# Mutating a minibinder against a LysR-type domain

The target is a bacterial protein containing a LysR-type helix-turn-helix domain. Its binding site is mainly one face of a helix, together with the preceding loop and a nearby strand.

Target sequence: MDIPFTLRQIQYFQAAASAGSIAAAAKHMNITPTALALALDELEKQLGLTLILRRKGRGVVLTSDGQRILEKSEDLIGSS

Starting minibinder, 74 residues in four helices: HSPSMAEKVKAVVKRAKAEAKKNGTSPHAEFRKLAKALGRRVIAESKSPRKIRIAKMIVDAPDAELDEVFDMFN

Predicted complex (target, then binder):
Amino acid sequence: MDIPFTLRQIQYFQAAASAGSIAAAAKHMNITPTALALALDELEKQLGLTLILRRKGRGVVLTSDGQRILEKSEDLIGSS
Amino acid sequence: HSPSMAEKVKAVVKRAKAEAKKNGTSPHAEFRKLAKALGRRVIAESKSPRKIRIAKMIVDAPDAELDEVFDMFN
């Protein structure tokens, strides 16, 4: 059974969670905000989860599932 | 059965490539046109705040940003 998502998508998610902003994460990952938002949308669809809630005009807040996925990704990939 | 925004954009990439081949035009130019049309439809019709937010980003994106989206999903 194939893995439904890529390490790159997880890295984008980690960046968004760390930066608290789609724009800041996109800058850090050297891609555009639209490309990052679509990559995160694809990750959420592949997992069947909602990971991120966005405050209007401001930032990124993790859902309970988002926090759980972040913790699991740090165990697998490392954050620091 | 409601496609995600990423699924909708992937379909537009495929359509843009087909139109560009048929018309002898740039795939990026076809994508920009079709992606903005998709975004406007989603803004008008979707009940999903998340889809509407991404659609607004697409409609407002400069050409270079849409070209990167095309390349990411191509």

All structures and binding effects described here are computed rather than measured. Each design mutates the reference, meaning the best binder so far, and its mutations carry forward only if it becomes the new reference.

## The edges of the interface

Is the Glu7→Tyr + Met72→Val design predicted to be affinity-enhancing, affinity-reducing or neutral?

Strongly affinity-reducing. In the reference, Glu7 on helix 1 forms a salt bridge with target Lys45, while Met72 on helix 4 rests against target Ala35. Tyrosine lacks the charge and valine has less reach, so either could explain why no reliable bound structure emerges.

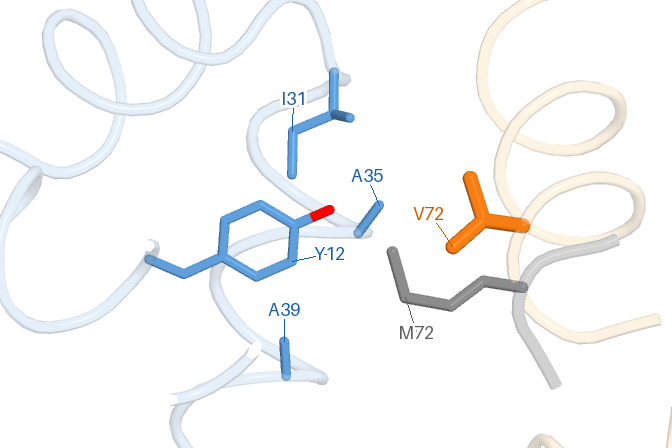
Met72→Val near target Tyr12, Ile31, Ala35 and Ala39, with the old side chain gray, the new one orange and target residues blue. Dashes in these pictures mark polar contacts in a single prediction; the text follows the consensus of the predictions, so the two can differ.

Does Arg53→Trp + Glu68→Val cost anything in predicted binding?

Yes, a great deal. Binder Arg53 on helix 3 lies against target Arg54, and Glu68 on helix 4 hydrogen-bonds to the backbone of target Thr32. A valine side chain cannot make that bond, and tryptophan adds bulk. Both are suspects, since the design's placement becomes uncertain.

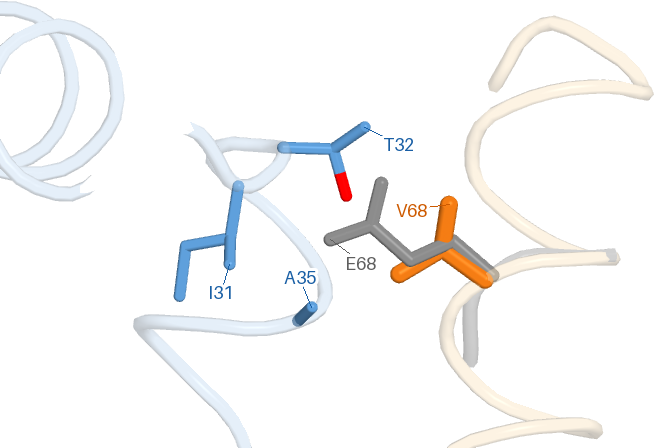
Glu68→Val laid onto the earlier design's pose, beside target Ile31, Thr32 and Ala35.

What should Val12→Ala + Arg53→Glu do to target engagement?

Stronger engagement is predicted, and this design becomes the reference. Position 12 on helix 1 has no lasting target contact either way. Glu53 still lies against target Arg54, and binder Met72 gains contact with target Tyr12. Replacing a positive charge with a negative one beside arginine plausibly helps, although neither mutation is tested alone.

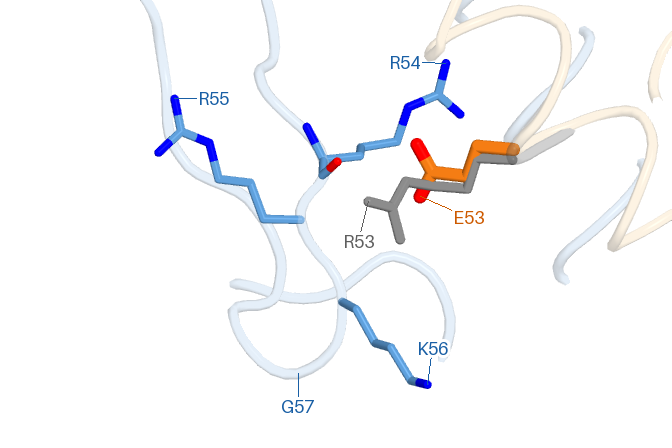
Arg53→Glu beside target Arg54, Arg55, Lys56 and Gly57.

## Around the binding face

True or false: Ala37→Glu + Asp60→Glu would outperform the reference in modelled binding?

False, the two roughly tie. Neither position 37 on helix 2 nor position 60 on helix 3 engages the target steadily, before or after. Binder Met72 loses its contact with target Tyr12 at no evident cost.

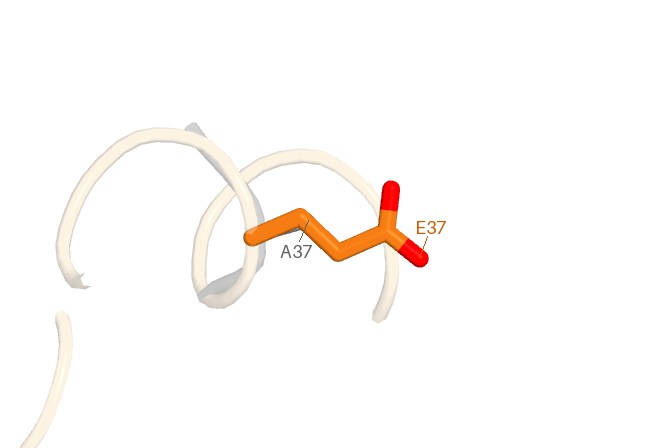
Ala37→Glu, with no target residue close enough to draw.

If Pro49→Glu + Asp67→Asn went into the binder, would the complex be more or less stable?

About equally stable, by prediction. Helix 3 gains a negative charge at 49 and helix 4 loses one at 67, both outside the contact surface. The contact between binder Met72 and target Tyr12 again disappears.

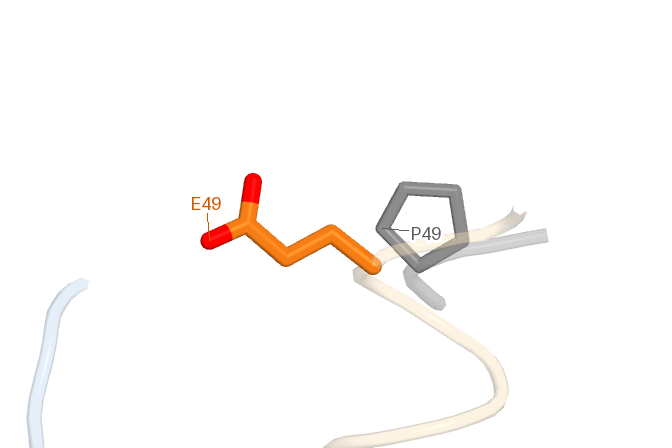
Pro49→Glu, with no target residue in drawing range.

## The target's acidic patch and the binder's periphery

Would you class Ala6→Leu + Lys10→Asp as raising, lowering or preserving predicted affinity?

Lowering it sharply. On helix 1, Ala6 bonds through its backbone to target Asp41 and sits against target Glu42, the salt-bridge partner of binder Lys10. The design has no dependable docked arrangement. Leucine may crowd a tight spot, while aspartate would bring like charges together.

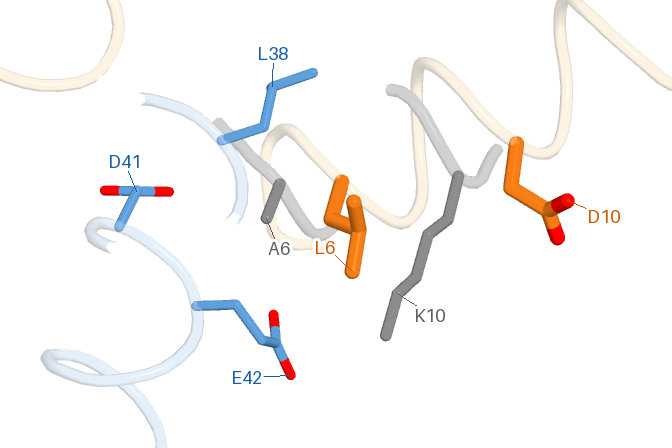
Ala6→Leu + Lys10→Asp near target Leu38, Asp41 and Glu42.

Is any binding sacrificed with Ser48→Asp + Pro49→Glu?

No, predicted binding improves, making this the reference. These positions, where a loop enters helix 3, make no persistent target contact in either design. Binder Arg50 loses a hydrogen bond to the backbone of target Ile52, and Met72 leaves target Tyr12, so the contacts do not explain the gain. Acidic residues often stabilize the start of a helix, which is one possibility here.

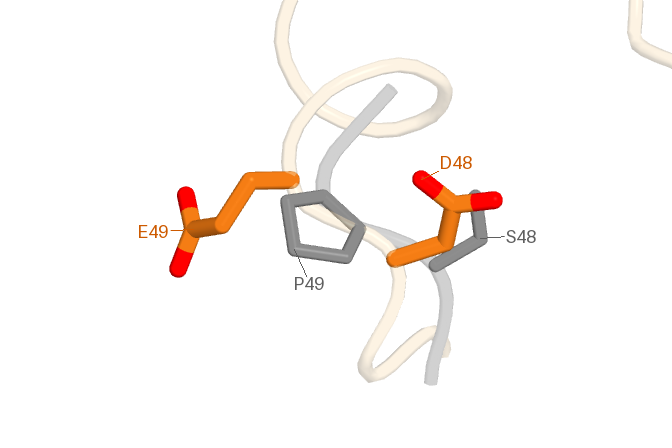
Ser48→Asp + Pro49→Glu, with no target residue near enough to show.

What consequence do you expect from Met5→Asn + Arg50→Val?

Much weaker predicted engagement. Met5 on helix 1 makes a backbone hydrogen bond to target Asp41, and Arg50 on helix 3 pairs with target Glu44. Valine cannot keep that salt bridge, and asparagine may unsettle the start of helix 1. No convincing complex is available to separate these explanations.

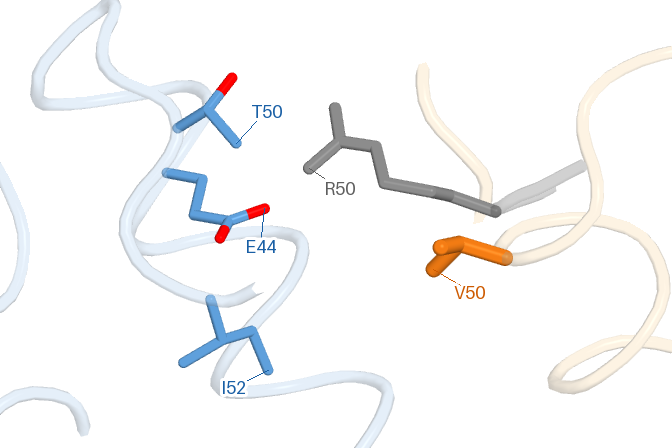
Arg50→Val near target Glu44, Thr50 and Ile52.

True or false: Lys8→Arg + Asp60→Glu is expected to bind better than the reference?

False, they come out about level. Both mutations conserve charge, on helices 1 and 3 respectively, and neither the old nor the new side chains hold on to the target.

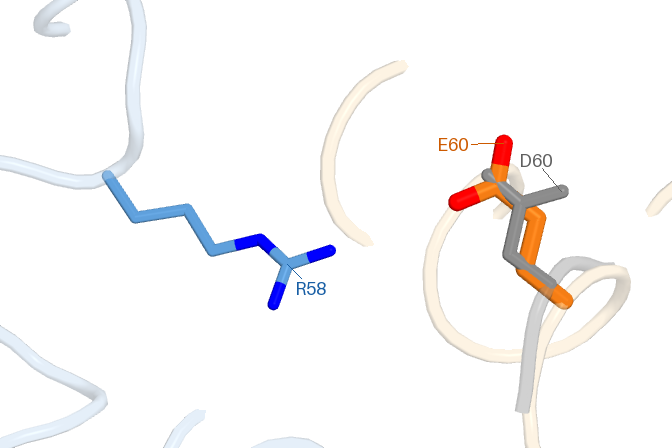
Asp60→Glu with target Arg58.

Would Arg15→Lys + Ala37→Glu make the complex more or less stable?

Its predicted stability hardly changes. Position 15 on helix 1 stays positive and position 37 becomes negative. Both remain outside the interface, which probably explains their tolerance.

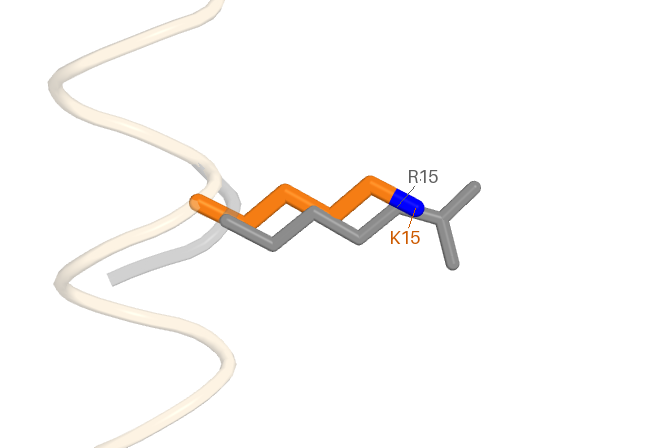
Arg15→Lys, with no target residue close enough to appear.

## The target's Thr34–Leu38 face and the nearby binder loop

How should Glu65→Tyr + Phe73→Asn be classified for predicted affinity?

As strongly affinity-reducing. On helix 4, Glu65 hydrogen-bonds to both the backbone and side chain of target Thr34, while Phe73 covers target Leu38. Tyrosine is unlikely to reproduce the carboxylate's bonds, and polar asparagine is a poor partner for leucine. The design cannot be placed reliably.

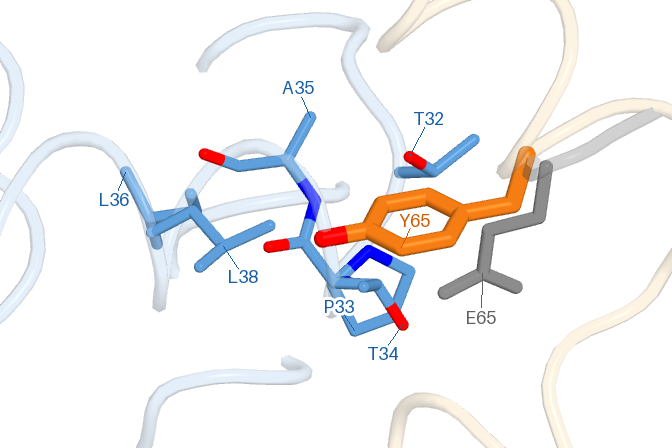
Glu65→Tyr laid onto the earlier design's pose, near target residues including Thr32, Thr34 and Leu38.

Does Asp60→Glu + Pro62→Gly carry a binding cost?

No, it gains predicted binding and becomes the reference. Neither position contacts the target steadily, but binder Arg50 acquires a hydrogen bond to target Thr50. Glycine may let the loop after helix 3 settle differently. The earlier ties involving Asp60→Glu point toward Gly62 or the combination, without settling which.

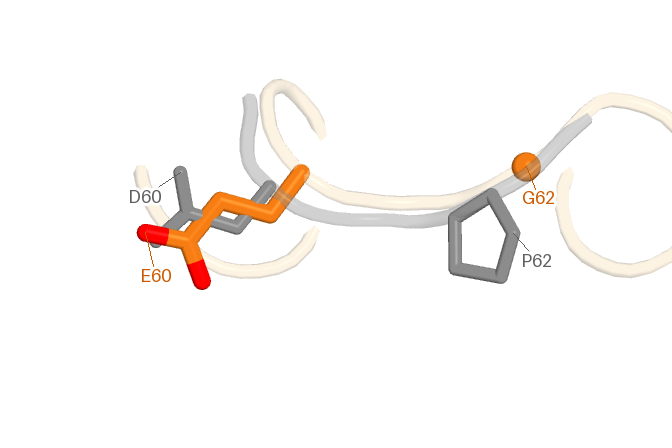
Asp60→Glu + Pro62→Gly, with no target residue within drawing distance.

What follows for target engagement from Met57→Thr + Ala61→Thr?

Far weaker engagement is predicted. Met57 on helix 3 lies across target Pro33 and Ala37, and Ala61 in the following loop only grazes target Thr34. Short, branched threonine may underfill the first site or crowd the second, though the new binding geometry is unresolved.

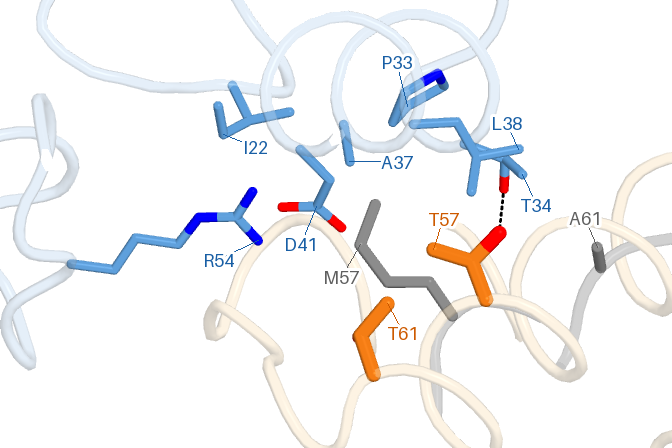
Met57→Thr + Ala61→Thr near target residues including Pro33, Thr34 and Ala37.

## Both ends of the target helix

True or false: Glu7→Arg + Lys10→Gln would beat the reference in predicted binding?

False, it underperforms. The reference bridges Glu7 to target Lys45 and Lys10 to target Glu42. Arg7 now takes over the bridge to Glu42, which Gln10 only brushes, and the pairing with Lys45 is gone. Binder Arg50 also loses its bond to target Thr50 and approaches the like-charged target Arg54. The new bridge apparently cannot repay these losses.

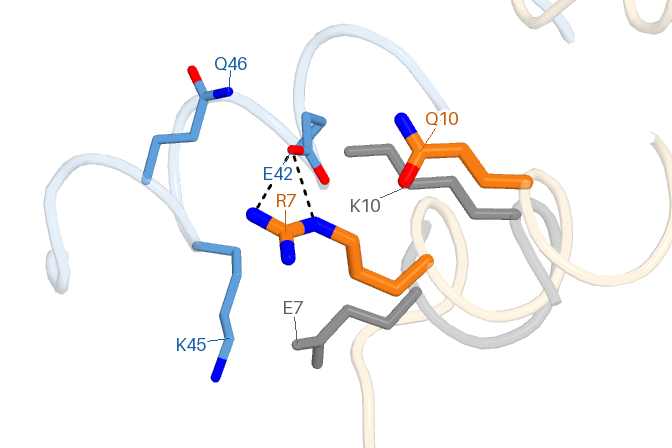
Glu7→Arg + Lys10→Gln beside target Glu42, Lys45 and Gln46.

With Glu68→Ile + Phe73→Met, is the modelled complex more or less stable?

Much less stable. Binder Glu68 contacts target Ile31, Thr32 and Ala35, bonding to the threonine's backbone and side chain, whereas Ile68 merely rests on Thr32. Met73 gives up the phenylalanine's contact with target Leu38 and only skims target Glu42. Lost polar anchoring and lost hydrophobic packing may both contribute.

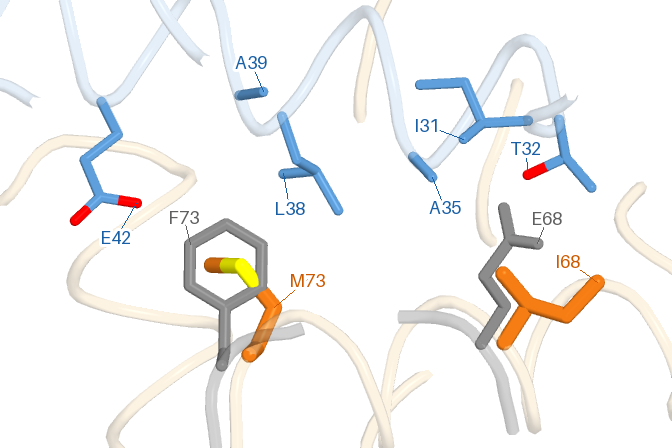
Glu68→Ile + Phe73→Met near target residues including Thr32, Leu38 and Glu42.

## Helix 3 and the target strand

Is Glu53→Asp + Ile54→Thr affinity-enhancing, affinity-reducing or neutral?

Roughly neutral in the prediction, so the reference stays. Binder Glu53 by now forms a salt bridge with target Arg54, which the shorter Asp53 scarcely reaches. Thr54 keeps isoleucine's contact with target Leu38, drops that with target Asp41, and hydrogen-bonds to target Arg54. Binder Ser4 gains a bond to target Asp41, while Arg50 trades target Thr50 for the Ile52 backbone and nears the positive Arg54. Gains and losses seem to cancel.

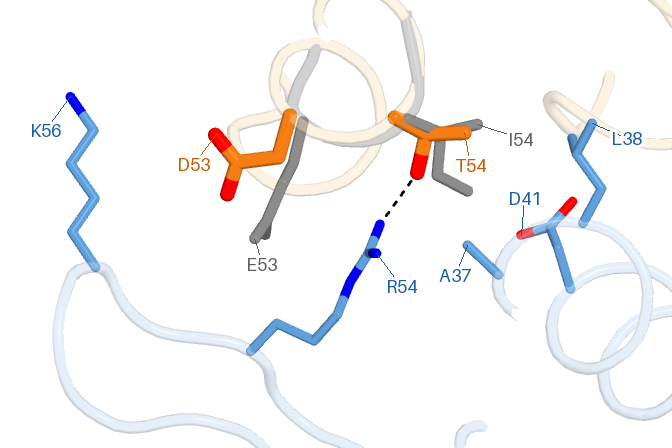
Glu53→Asp + Ile54→Thr near target residues including Leu38, Asp41 and Arg54.

Does Glu53→Gln + Met57→Phe give up any predicted binding?

Yes, the loss is large. Gln53 replaces the salt bridge with hydrogen bonds to the backbone of target Arg54 and Arg55. Phe57 keeps methionine's partners and adds target Ile22 and Thr34, while binder Ala6 loses its packing against target Asp41. The contacts alone do not explain so large a drop, though lost charge or an awkwardly bulky ring might.

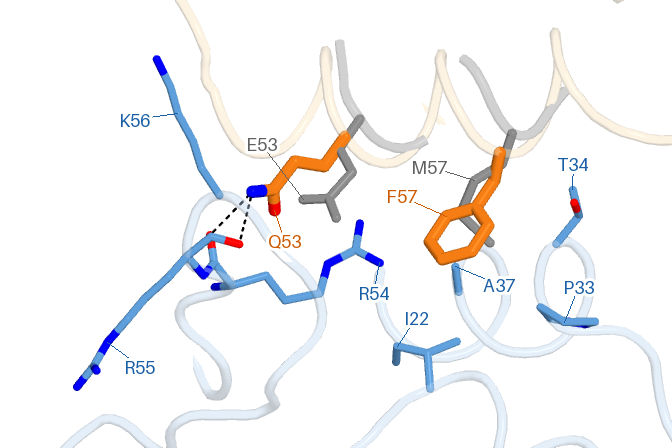
Glu53→Gln + Met57→Phe near target residues including Ile22, Pro33, Arg54 and Arg55.

## The start of helix 1

How would Ser4→Trp + Ala6→Arg affect engagement?

It is predicted to weaken greatly. Binder Ser4, just before helix 1, touches target Lys45, and Ala6 fits against target Asp41 and Glu42. Arginine might seem suited to those acids, but no trustworthy complex results. One or both replacements may simply be too large.

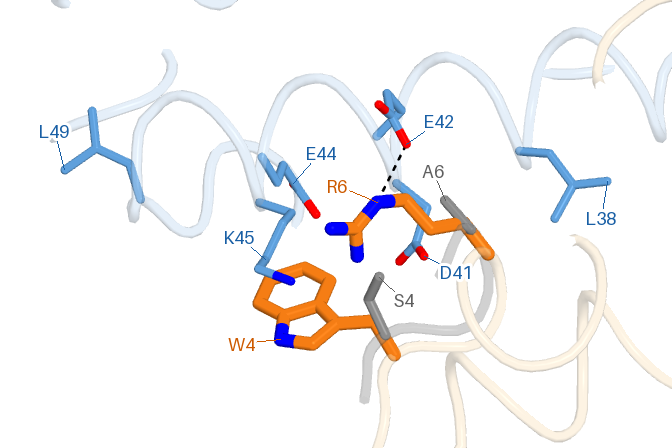
Ser4→Trp + Ala6→Arg near target residues including Asp41, Glu42 and Lys45.

If the binder carried Met5→His + Ala6→Lys, would the complex gain or lose stability?

It would lose much of its predicted stability. Both original residues bond to target Asp41 through their backbones, which requires a close approach, and the new design finds no well-defined position. Every larger residue tried at position 6 accompanies a steep loss, suggesting crowding, although each comes with a second mutation.

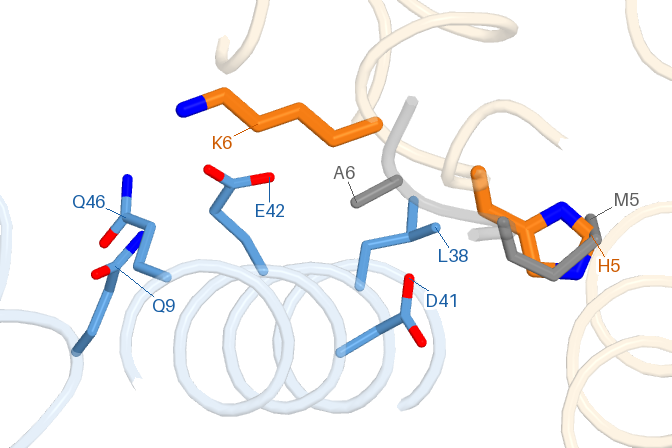
Met5→His + Ala6→Lys near target residues including Leu38, Asp41 and Glu42.

## The whole interface

The best design carries Val12→Ala + Ser48→Asp + Pro49→Glu + Arg53→Glu + Asp60→Glu + Pro62→Gly. It is predicted to bind far better than the start, with a confidently modelled interface.

Final sequence: HSPSMAEKVKAAVKRAKAEAKKNGTSPHAEFRKLAKALGRRVIAESKDERKIEIAKMIVEAGDAELDEVFDMFN

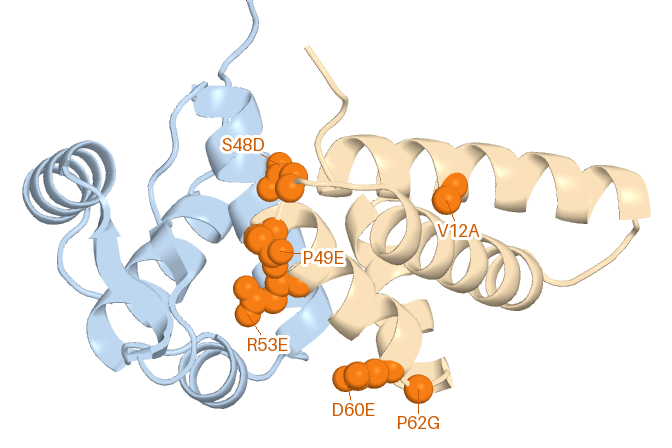
The final complex, with the target pale blue, the binder pale orange and side chains that differ from the start as orange spheres.

The predictions favor a hydrophobic center, with binder Val9, Ile54, Val69 and Phe73 around target Leu38, Met57 on target Pro33 and Ala37, and Met72 on target Ala35. At one end, binder Glu65 and Glu68 supply carboxylates to target Thr34 and Thr32. At the other, the backbone of binder residues 5 and 6 meets target Asp41, apparently best with a small side chain at 6.

Around this center they favor complementary charges: binder Glu7, Lys10, Arg50 and Glu53 opposite target Lys45, Glu42, Glu44 and Arg54, respectively. Aspartate at 53 is tolerated together with threonine at 54. Off the interface, the favored design has acids entering helix 3 and glycine in the loop after it.

Because the mutations come in pairs, single-position preferences remain inferences. With that limit, the predictions argue against bulk at the start of helix 1, removing the helix 4 carboxylates that meet the target, breaking salt bridges without compensation, and replacing Met57 or Phe73.